The target is a TetR/AcrR family transcriptional regulator from Lactobacillus.

Target sequence: MKLTKTEEVLVFELSRYSVEKYTVTKFCQKLDINRGAFYRRYSNICDLFTSVLTLQTRRALRSVGNESMDRMFYRMLKKIKENKTFYGNLHRIAKDPPLFYRVLRKEYALAIENYMRPRGPFSVRKVELVANGIYAIIFNWVVDECRHDIRDVYQSIHLLLTHIEQTIRRTE

Starting binder sequence: MSSIFFFLSKISDSEDKEALVFIVAVLSYPALEKYFKKNGKPPTKEEFDKITERAINAYKKAKNQ

This is the structural model for those sequences.
């Protein structure tokens, strides 16, 4: 079972309307596989959710050329807005919210670190705090069904990213 | 509306950048984690708005004293 096929099925199943739960049984039925095939790759349904979310987050935050962190995170916001039913469902039905949150925070921190590393020294602790803040901002937006204007959400993230950029300039 | 987005959009970036990161990360994130541990599920929008509003009000109080 390829991750891209897994992503396609899960996105299709969770993008049409609000759901209160989603199960291994339902996923296996849709993919036409048995539960044994599922458990060979995933420990539980939350592991499936985090695998797909990690892939999508990394893809959206991948640096292209010399683009800014602001551009990277704006691309992530656009992806969320364009797929708000999917992201809303994942956040609603998460069965292990501490794990789900840690995966997202880690991906945001990694994206910032990958940007900062070739540009100068940086504080890992400050990057982690900014990533926590970005997660809280995006979480609030998603649970509000992305009703806030994307530009306001972006401005909030921009303020946090400016703090990190200020840290780089101090070391010079 | 007292959402985190509205509050953050009104903060000046000149004097409050470190406080902004601290407030969002320290006050909102720990409250989310505490809620998850206590309830085994994510907060609703209304519950999260209350958490955020309390954090913002505490910050405003501390800053004005």
């Amino acid at each position: 079972m390829k991750l891209t096929k897994t992503e396609e099925v899960l996105v299709f199943e969770l993008s049409r309307y609000s759901v209160e739960k989603y199960t291994v049984t339902k996923f296996c039925q849709k993919l036409d596989i048995n539960r044994g095939a599922f458990y060979r790759r995933y420990s539980n349904i939350c592991d499936l959710f985090t695998s797909v979310l990690t892939l999508q987050t990394r893809r959206a935050l991948r640096s292209v050329g010399n683009e800014s962190m602001d551009r990277m995170f704006y691309r992530m916001l656009k992806k969320i807005k364009e797929n708000k039913t999917f992201y809303g469902n994942l956040h609603r039905i998460a069965k292990d919210p501490p794990l789900f949150y840690r995966v997202l925070r880690k991906e945001y921190a990694l994206a910032i670190e990958n940007y900062m590393r070739p540009r100068g020294p940086f504080s890992v602790r400050k990057v982690e705090l900014v990533a926590n803040g970005i997660y809280a901002i995006i979480f609030n937006w998603v649970v509000d069904e992305c009703r806030h204007d994307i530009r306001d959400v972006y401005q909030s993230i921009h303020l946090l990213l400016t703090h990190i950029e200020q840290t780089i300039r101090r070391t010079e | 509306m007292s959402s985190i987005f509205f509050f953050l959009s009104k903060i000046s970036d000149s004097e409050d950048k470190e406080a902004l990161v601290f407030i969002v990360a320290v006050l909102s994130y720990p409250a989310l984690e505490k809620y998850f541990k206590k309830n085994g599920k994510p907060p609703t929008k209304e519950e999260f708005d209350k958490i955020t509003e309390r954090a913002i009000n505490a910050y405003k109080k501390a800053k004005n004293q």

All structures and binding outcomes described here are predicted by computation, and none has been measured.

## Variant 1: F36->Y + P42->M

The F36->Y + P42->M variant probably binds worse than the template, the best design so far and at present the starting binder. In the template, F36 on binder helix 2 lies against target P97, P98 and Y101, and P42, in the following loop, meets target P97 and F139. The variant has no reliable modelled pose, so the effects of the added hydroxyl and the more flexible methionine cannot be separated. Neither is kept.

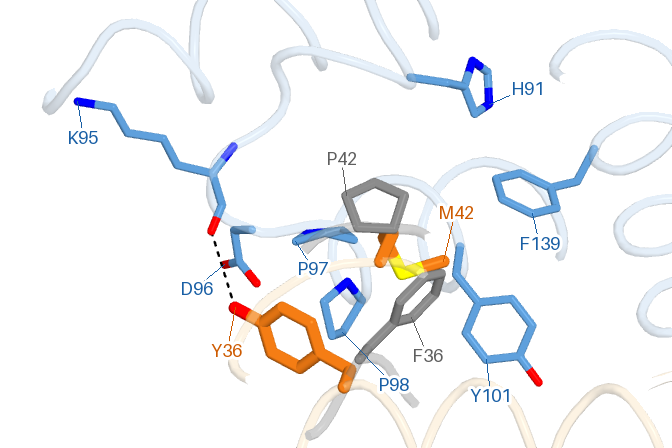
F36->Y + P42->M near target P97, P98, Y101 and F139, with old side chains in gray, new ones in orange and target residues in blue. Dashes in these pictures mark polar contacts in a single prediction; only those that persist from model to model count as bonds in the text.

## Variant 2: V21->A

The predicted interface for V21->A is likely worse than that of the template. V21, on binder helix 2, rests against target L160 and H163, whereas the alanine variant cannot be placed with confidence. Removing the valine's methyl groups plausibly leaves this hydrophobic site underfilled, and valine stays.

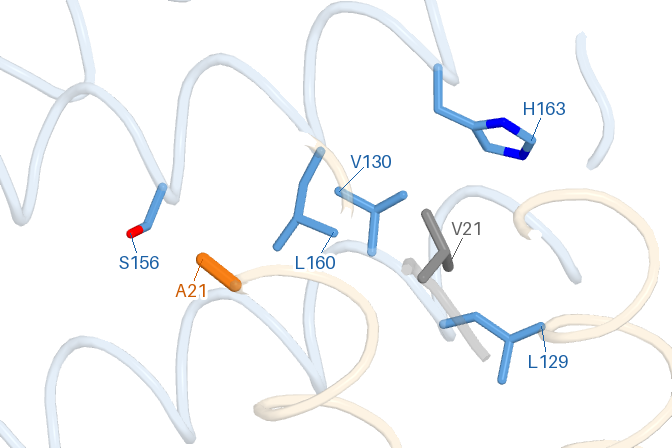
V21->A laid onto the template's pose, near target S156, L160 and H163.

## Variant 3: S3->T + F6->D

With S3->T + F6->D, the binder is predicted to grip the target about the same. On binder helix 1, S3 only grazes target H148, and T3, F6 and D6 have no lasting contact, which may explain the tolerance. Elsewhere, binder E33 gains a salt bridge to target R102, while helix 1 loses packing on target I137 and N140. The template is unchanged.

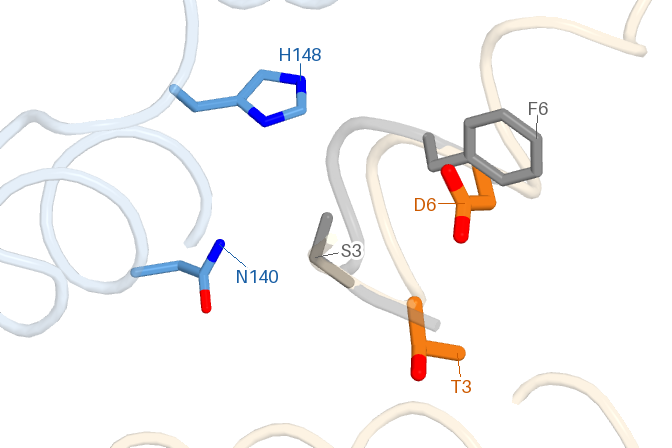
S3->T + F6->D, with target N140 and H148.

## Variant 4: K41->R

Taken on its own, K41->R appears to disfavor binding in the model. The binder's loop lysine merely brushes target P97, and with arginine no dependable pose emerges. Since the charge is conserved and the original contact marginal, the contacts do not explain the loss. Lysine is retained.

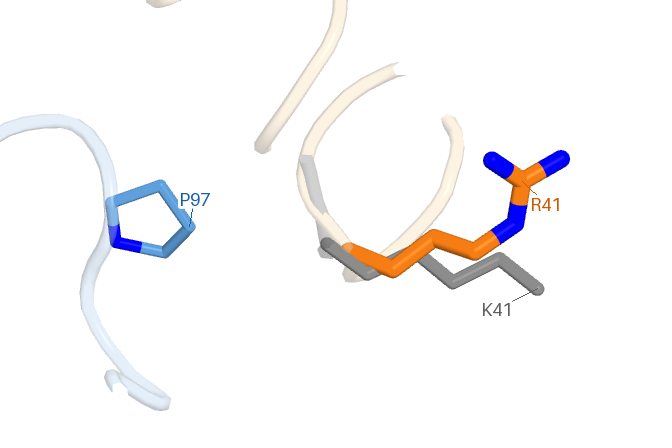
K41->R beside target P97.

## Variant 5: G40->Y

Engineered into the template, G40->Y is predicted to loosen binding. G40, in the same binder loop, makes only glancing contact with target P97, and the tyrosine variant's placement is uncertain. Glycine may allow a turn that other residues adopt poorly, or the ring may crowd the target's loop. The mutation is dropped.

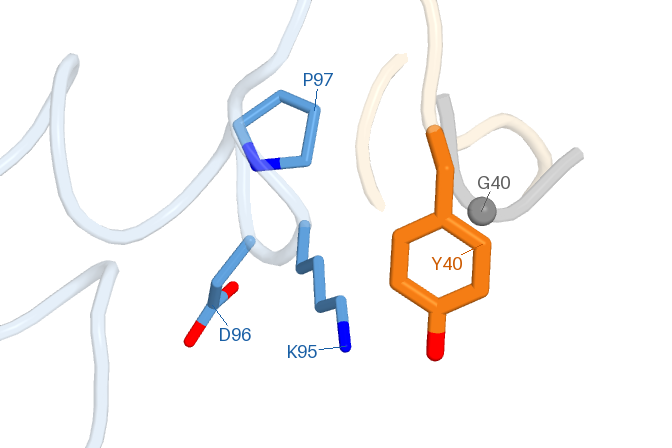
G40->Y beside target K95, D96 and P97.

## Variant 6: F5->I + E18->Q

If the binder takes on F5->I + E18->Q, its engagement with the target will likely be impaired. F5 on binder helix 1 nestles among target I137, N140, W141, H148 and V153, and E18 on helix 2 touches target H163. The variant gives up both an aromatic ring and a negative charge, but without a trustworthy pose neither can be singled out. Both are discarded.

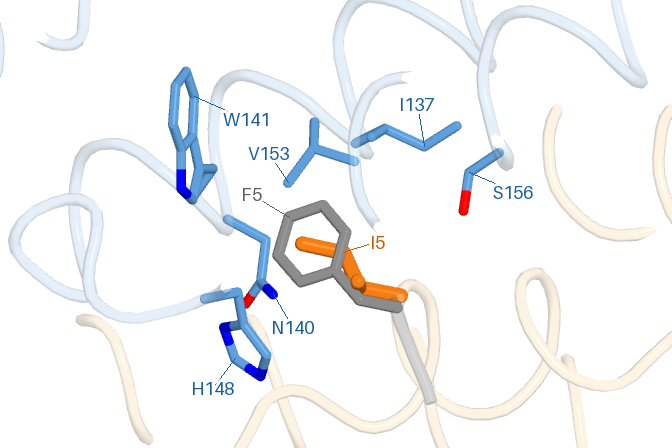
F5->I among target I137, N140, W141, H148 and V153.

## Variant 7: L8->N

The L8->N variant probably binds the target worse. L8, on binder helix 1, packs against target I137 and S156, while the asparagine variant finds no convincing pose. A short polar amide is presumably a poor substitute at a nonpolar contact, and it also favors helix less than leucine does. L8 remains.

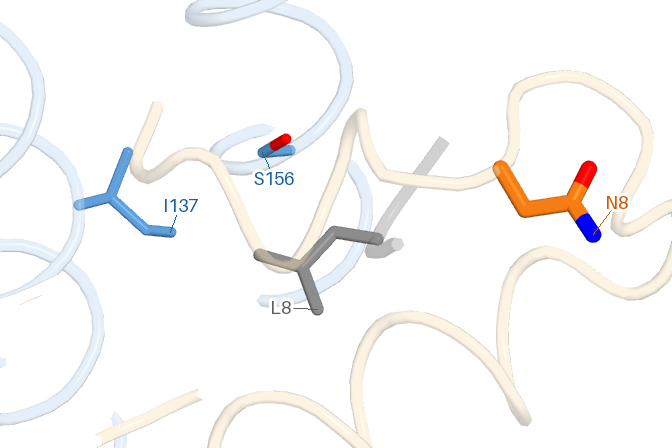
L8->N laid onto the template's pose, with target I137 and S156.

## Variant 8: E18->K + Y29->F

The predicted interface for E18->K + Y29->F is far better than that of the template. Where binder E18 touched only target H163, K18 lies along T162 and H163 and makes a backbone hydrogen bond to H163. Binder F29 keeps the tyrosine's contacts with target Y101 and N132 and adds R105 and Y135.

The whole pose shifts: binder V21 gains target S156 and L159, F5 trades N140 and W141 for D152, and I4 leaves N140. Lysine may reach farther along the target helix, and a ring without its hydroxyl may seat more easily, but the credit belongs to the pair. This variant becomes the template.

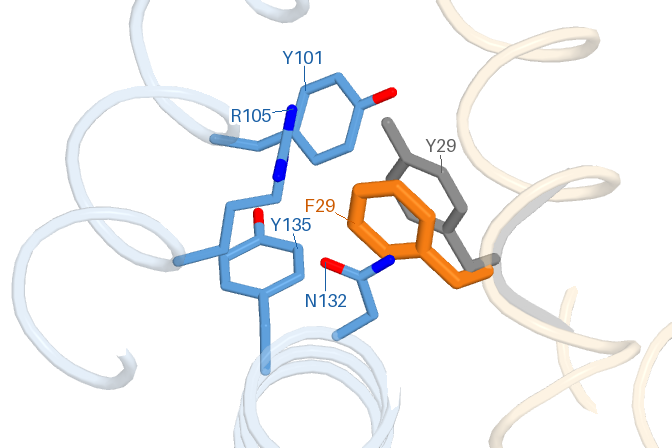
Y29->F among target Y101, R105, N132 and Y135.

## Variant 9: S3->T + F5->I

With S3->T + F5->I, the binder is expected to grip the target worse. Binder T3 loses the serine's faint contact with target H148, and I5 holds H148 and D152 but no longer reaches V153. On helix 2, V21 slips from target S156, and A25 from G133 and L160. The smaller residue at position 5 may alter how both helices sit, although it is not tested alone. The template stands.

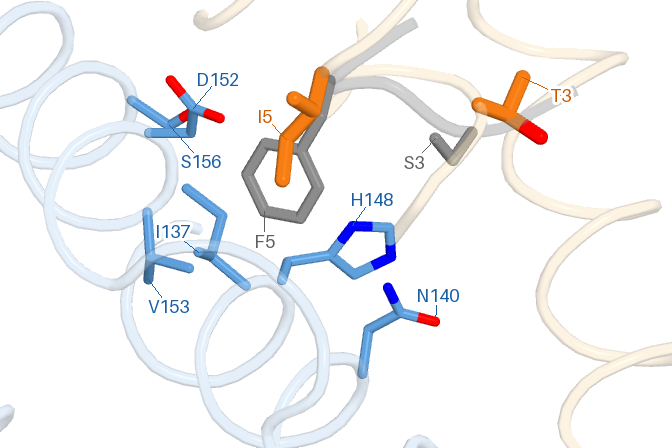
S3->T + F5->I near target H148, D152 and V153.

## Variant 10: F5->I + P42->M

Taken together, F5->I + P42->M appear binding-neutral in the model. Binder I5 again lacks target V153, but here adds I137 and W141, and M42 meets target F139 as the proline did. Binder S3 and D49 gain hydrogen bonds to target H148 and N140, respectively, while F36 loses F139. Gains and losses may cancel, and the pair is not adopted.

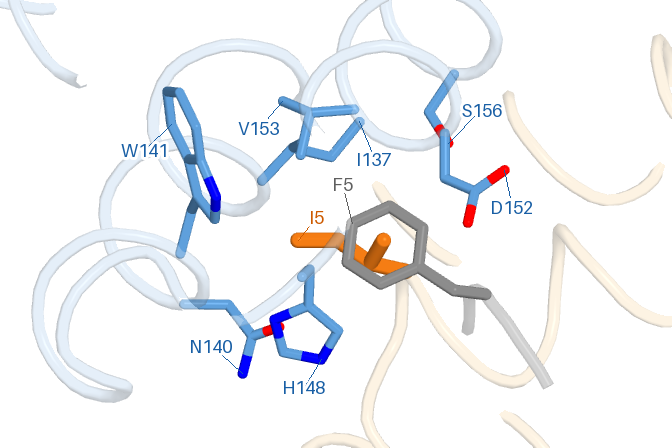
F5->I among target I137, W141, H148, D152 and V153.

## Variant 11: L8->M + L32->M

Engineered into the template, L8->M + L32->M is predicted to tighten binding. Binder position 8 exchanges its contact with target L159 for Q155. On helix 2, M32 retains target F139 and extends to Y135 and A136. Methionine is nonpolar like leucine but longer and unbranched, which may let it follow this aromatic surface more closely. The individual contributions are unresolved, and both mutations enter the template.

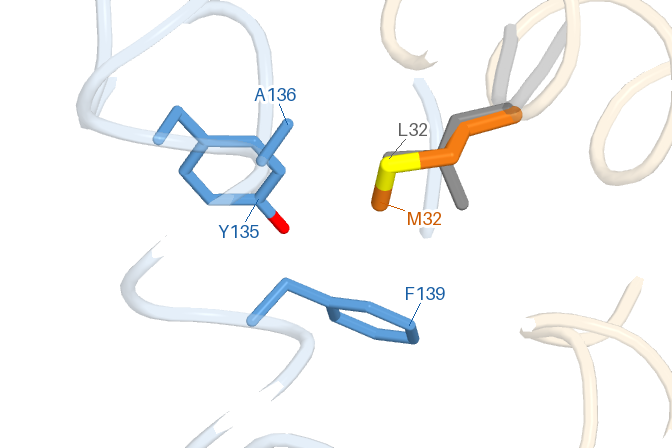
L32->M against target Y135, A136 and F139.

## Variant 12: K18->E + E33->V

If the binder takes on K18->E + E33->V, its engagement will likely be severely impaired. In the template, K18 lies on target T162 and H163, with a backbone hydrogen bond to H163 and a hydrogen bond to Q166. Binder E33 both packs against and hydrogen-bonds to target Y101. Glutamate reverses the charge at position 18, valine's side chain cannot hydrogen-bond, and no credible pose results. Either change could be responsible, and neither is kept.

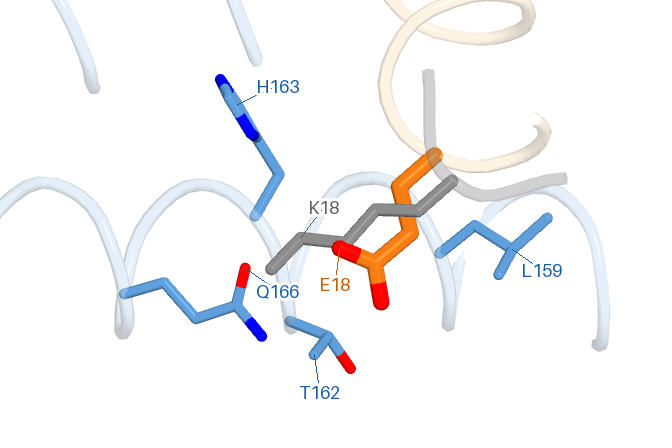
K18->E near target T162, H163 and Q166.

## Variant 13: V21->D + K41->N

The V21->D + K41->N variant probably binds far worse and has no well-defined pose. Binder V21 now sits against target S156, L159 and L160, where burying a carboxylate should be costly. However, K41 has already proved sensitive to mutation despite only skimming target P97, so asparagine may contribute too. Both are set aside.

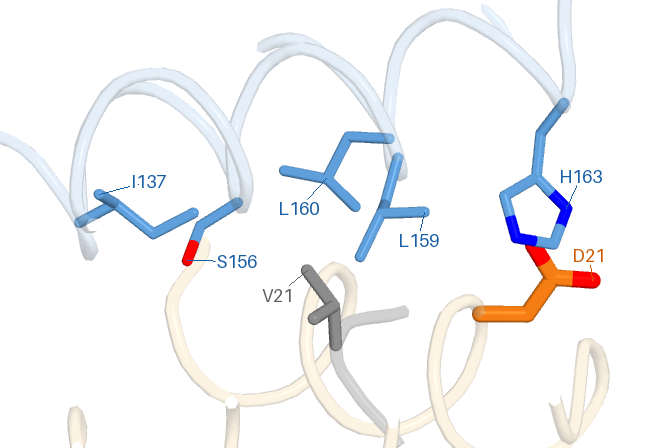
V21->D laid onto the template's pose, near target S156, L159 and L160.

## Variant 14: F22->Q + F29->Y

The predicted interface for F22->Q + F29->Y is far worse than that of the template. On binder helix 2, Q22 keeps target H163 but loses L160. Y29 gains a hydrogen bond to target R105 and retains N132 and Y135, yet leaves Y101. Binder K18 also loses its backbone hydrogen bond to target H163, and V26 its packing on L129. The new bond seemingly cannot offset these losses, and both phenylalanines stay.

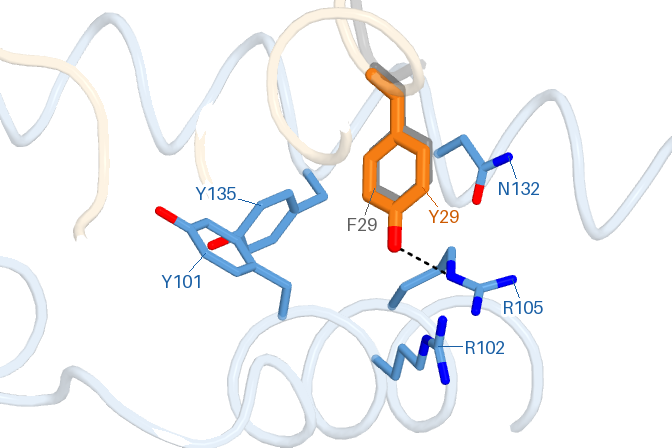
F29->Y among target Y101, R105, N132 and Y135.

## Variant 15: F22->L

With F22->L, the binder is predicted to grip the target worse. Like glutamine, leucine touches target H163 but misses the L160 contact that phenylalanine makes, and binder V21 loses target S156. Hydrophobicity alone thus seems insufficient here, and the ring's size or shape probably matters. F22 is kept.

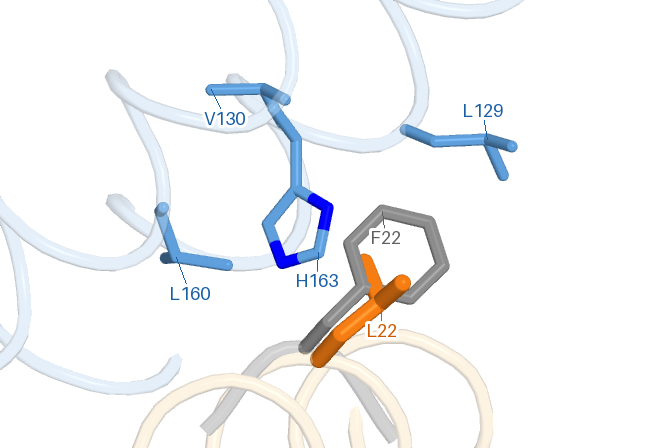
F22->L near target L129, V130, L160 and H163.

## Variant 16: P42->M

Taken on its own, P42->M appears to favor binding in the model. The methionine preserves the proline's contacts with target P97 and F139 and also reaches Y101, which binder F36 relinquishes. A longer nonpolar side chain plausibly fills the space between these rings better. Its partner mutations may have masked this benefit in variants 1 and 10, though those templates also differed. M42 is carried forward.

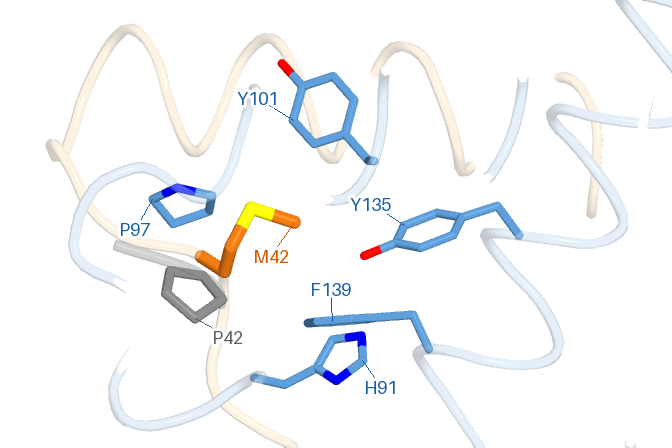
P42->M among target P97, Y101 and F139.

## Variant 17: S3->T + F36->Y

Engineered into the template, S3->T + F36->Y is expected to loosen binding. Binder Y36 lies on target P97 and P98 just as phenylalanine does, and T3 gives up only a faint touch on target H148, so the contacts explain little. As in variant 1, the added hydroxyl may be unwelcome, but it is not isolated in either case. The template is retained.

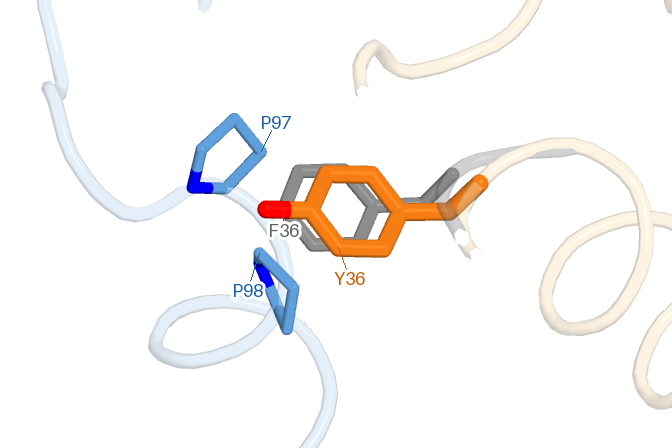
S3->T + F36->Y, shown at binder position 36 with target P97 and P98.

## Variant 18: P30->E

If the binder takes on P30->E, its engagement with the target will likely be enhanced. P30 has no persistent target contact, and E30 only grazes target L129, but binder F22 gains packing on target K126 and L129. The benefit is therefore probably indirect: removing a proline from within helix 2 restores a backbone amide hydrogen and may let the helix settle more closely. The mutation is kept.

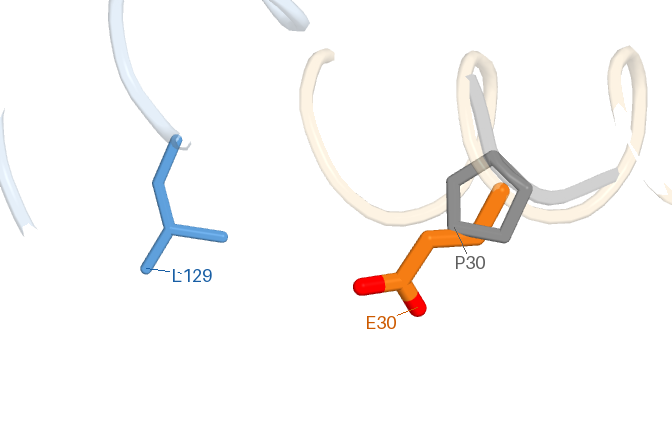
P30->E beside target L129.

## What the predictions favor

Variant 18 is the best design overall, carrying L8->M + E18->K + Y29->F + P30->E + L32->M + P42->M. It has a confidently modelled interface and is predicted to bind far better than the starting binder.

Final binder sequence: MSSIFFFMSKISDSEDKKALVFIVAVLSFEAMEKYFKKNGKMPTKEEFDKITERAINAYKKAKNQ

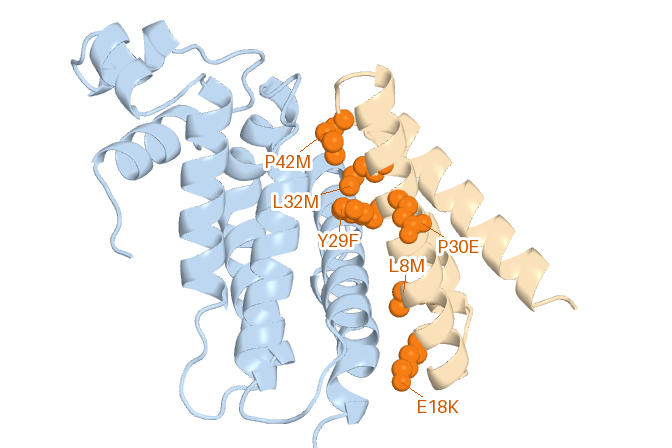
The final complex, with the target in pale blue, the binder in pale orange and side chains that differ from the start as orange spheres.

The predictions favor a largely hydrophobic face on binder helix 2. Valine suits position 21, against target S156, L159 and L160, and phenylalanine suits position 22, spanning target K126, L129, V130, L160 and H163. F29, among target Y101, R105, N132 and Y135, and K18, hydrogen-bonded to target H163 and Q166, are favored as a pair. Position 30 does better with glutamate than with proline.

Around target F139, flexible nonpolar side chains are preferred: methionine at binder position 42 and, jointly with M8, at position 32. Binder F5 covers target I137, H148, D152 and V153, and no variant with isoleucine there improves on its template. On helix 3, F48 meets target A136, F139 and N140, and K45 forms a salt bridge with target D144, although neither binder position is varied.

The predictions argue against shrinking binder V21 or F22, placing asparagine at position 8, and introducing tyrosine at 40 or arginine at 41. On the evidence of paired mutations only, they also disfavor polar residues at 21 and 22, tyrosine at 29 or 36, and giving up K18 and E33 together.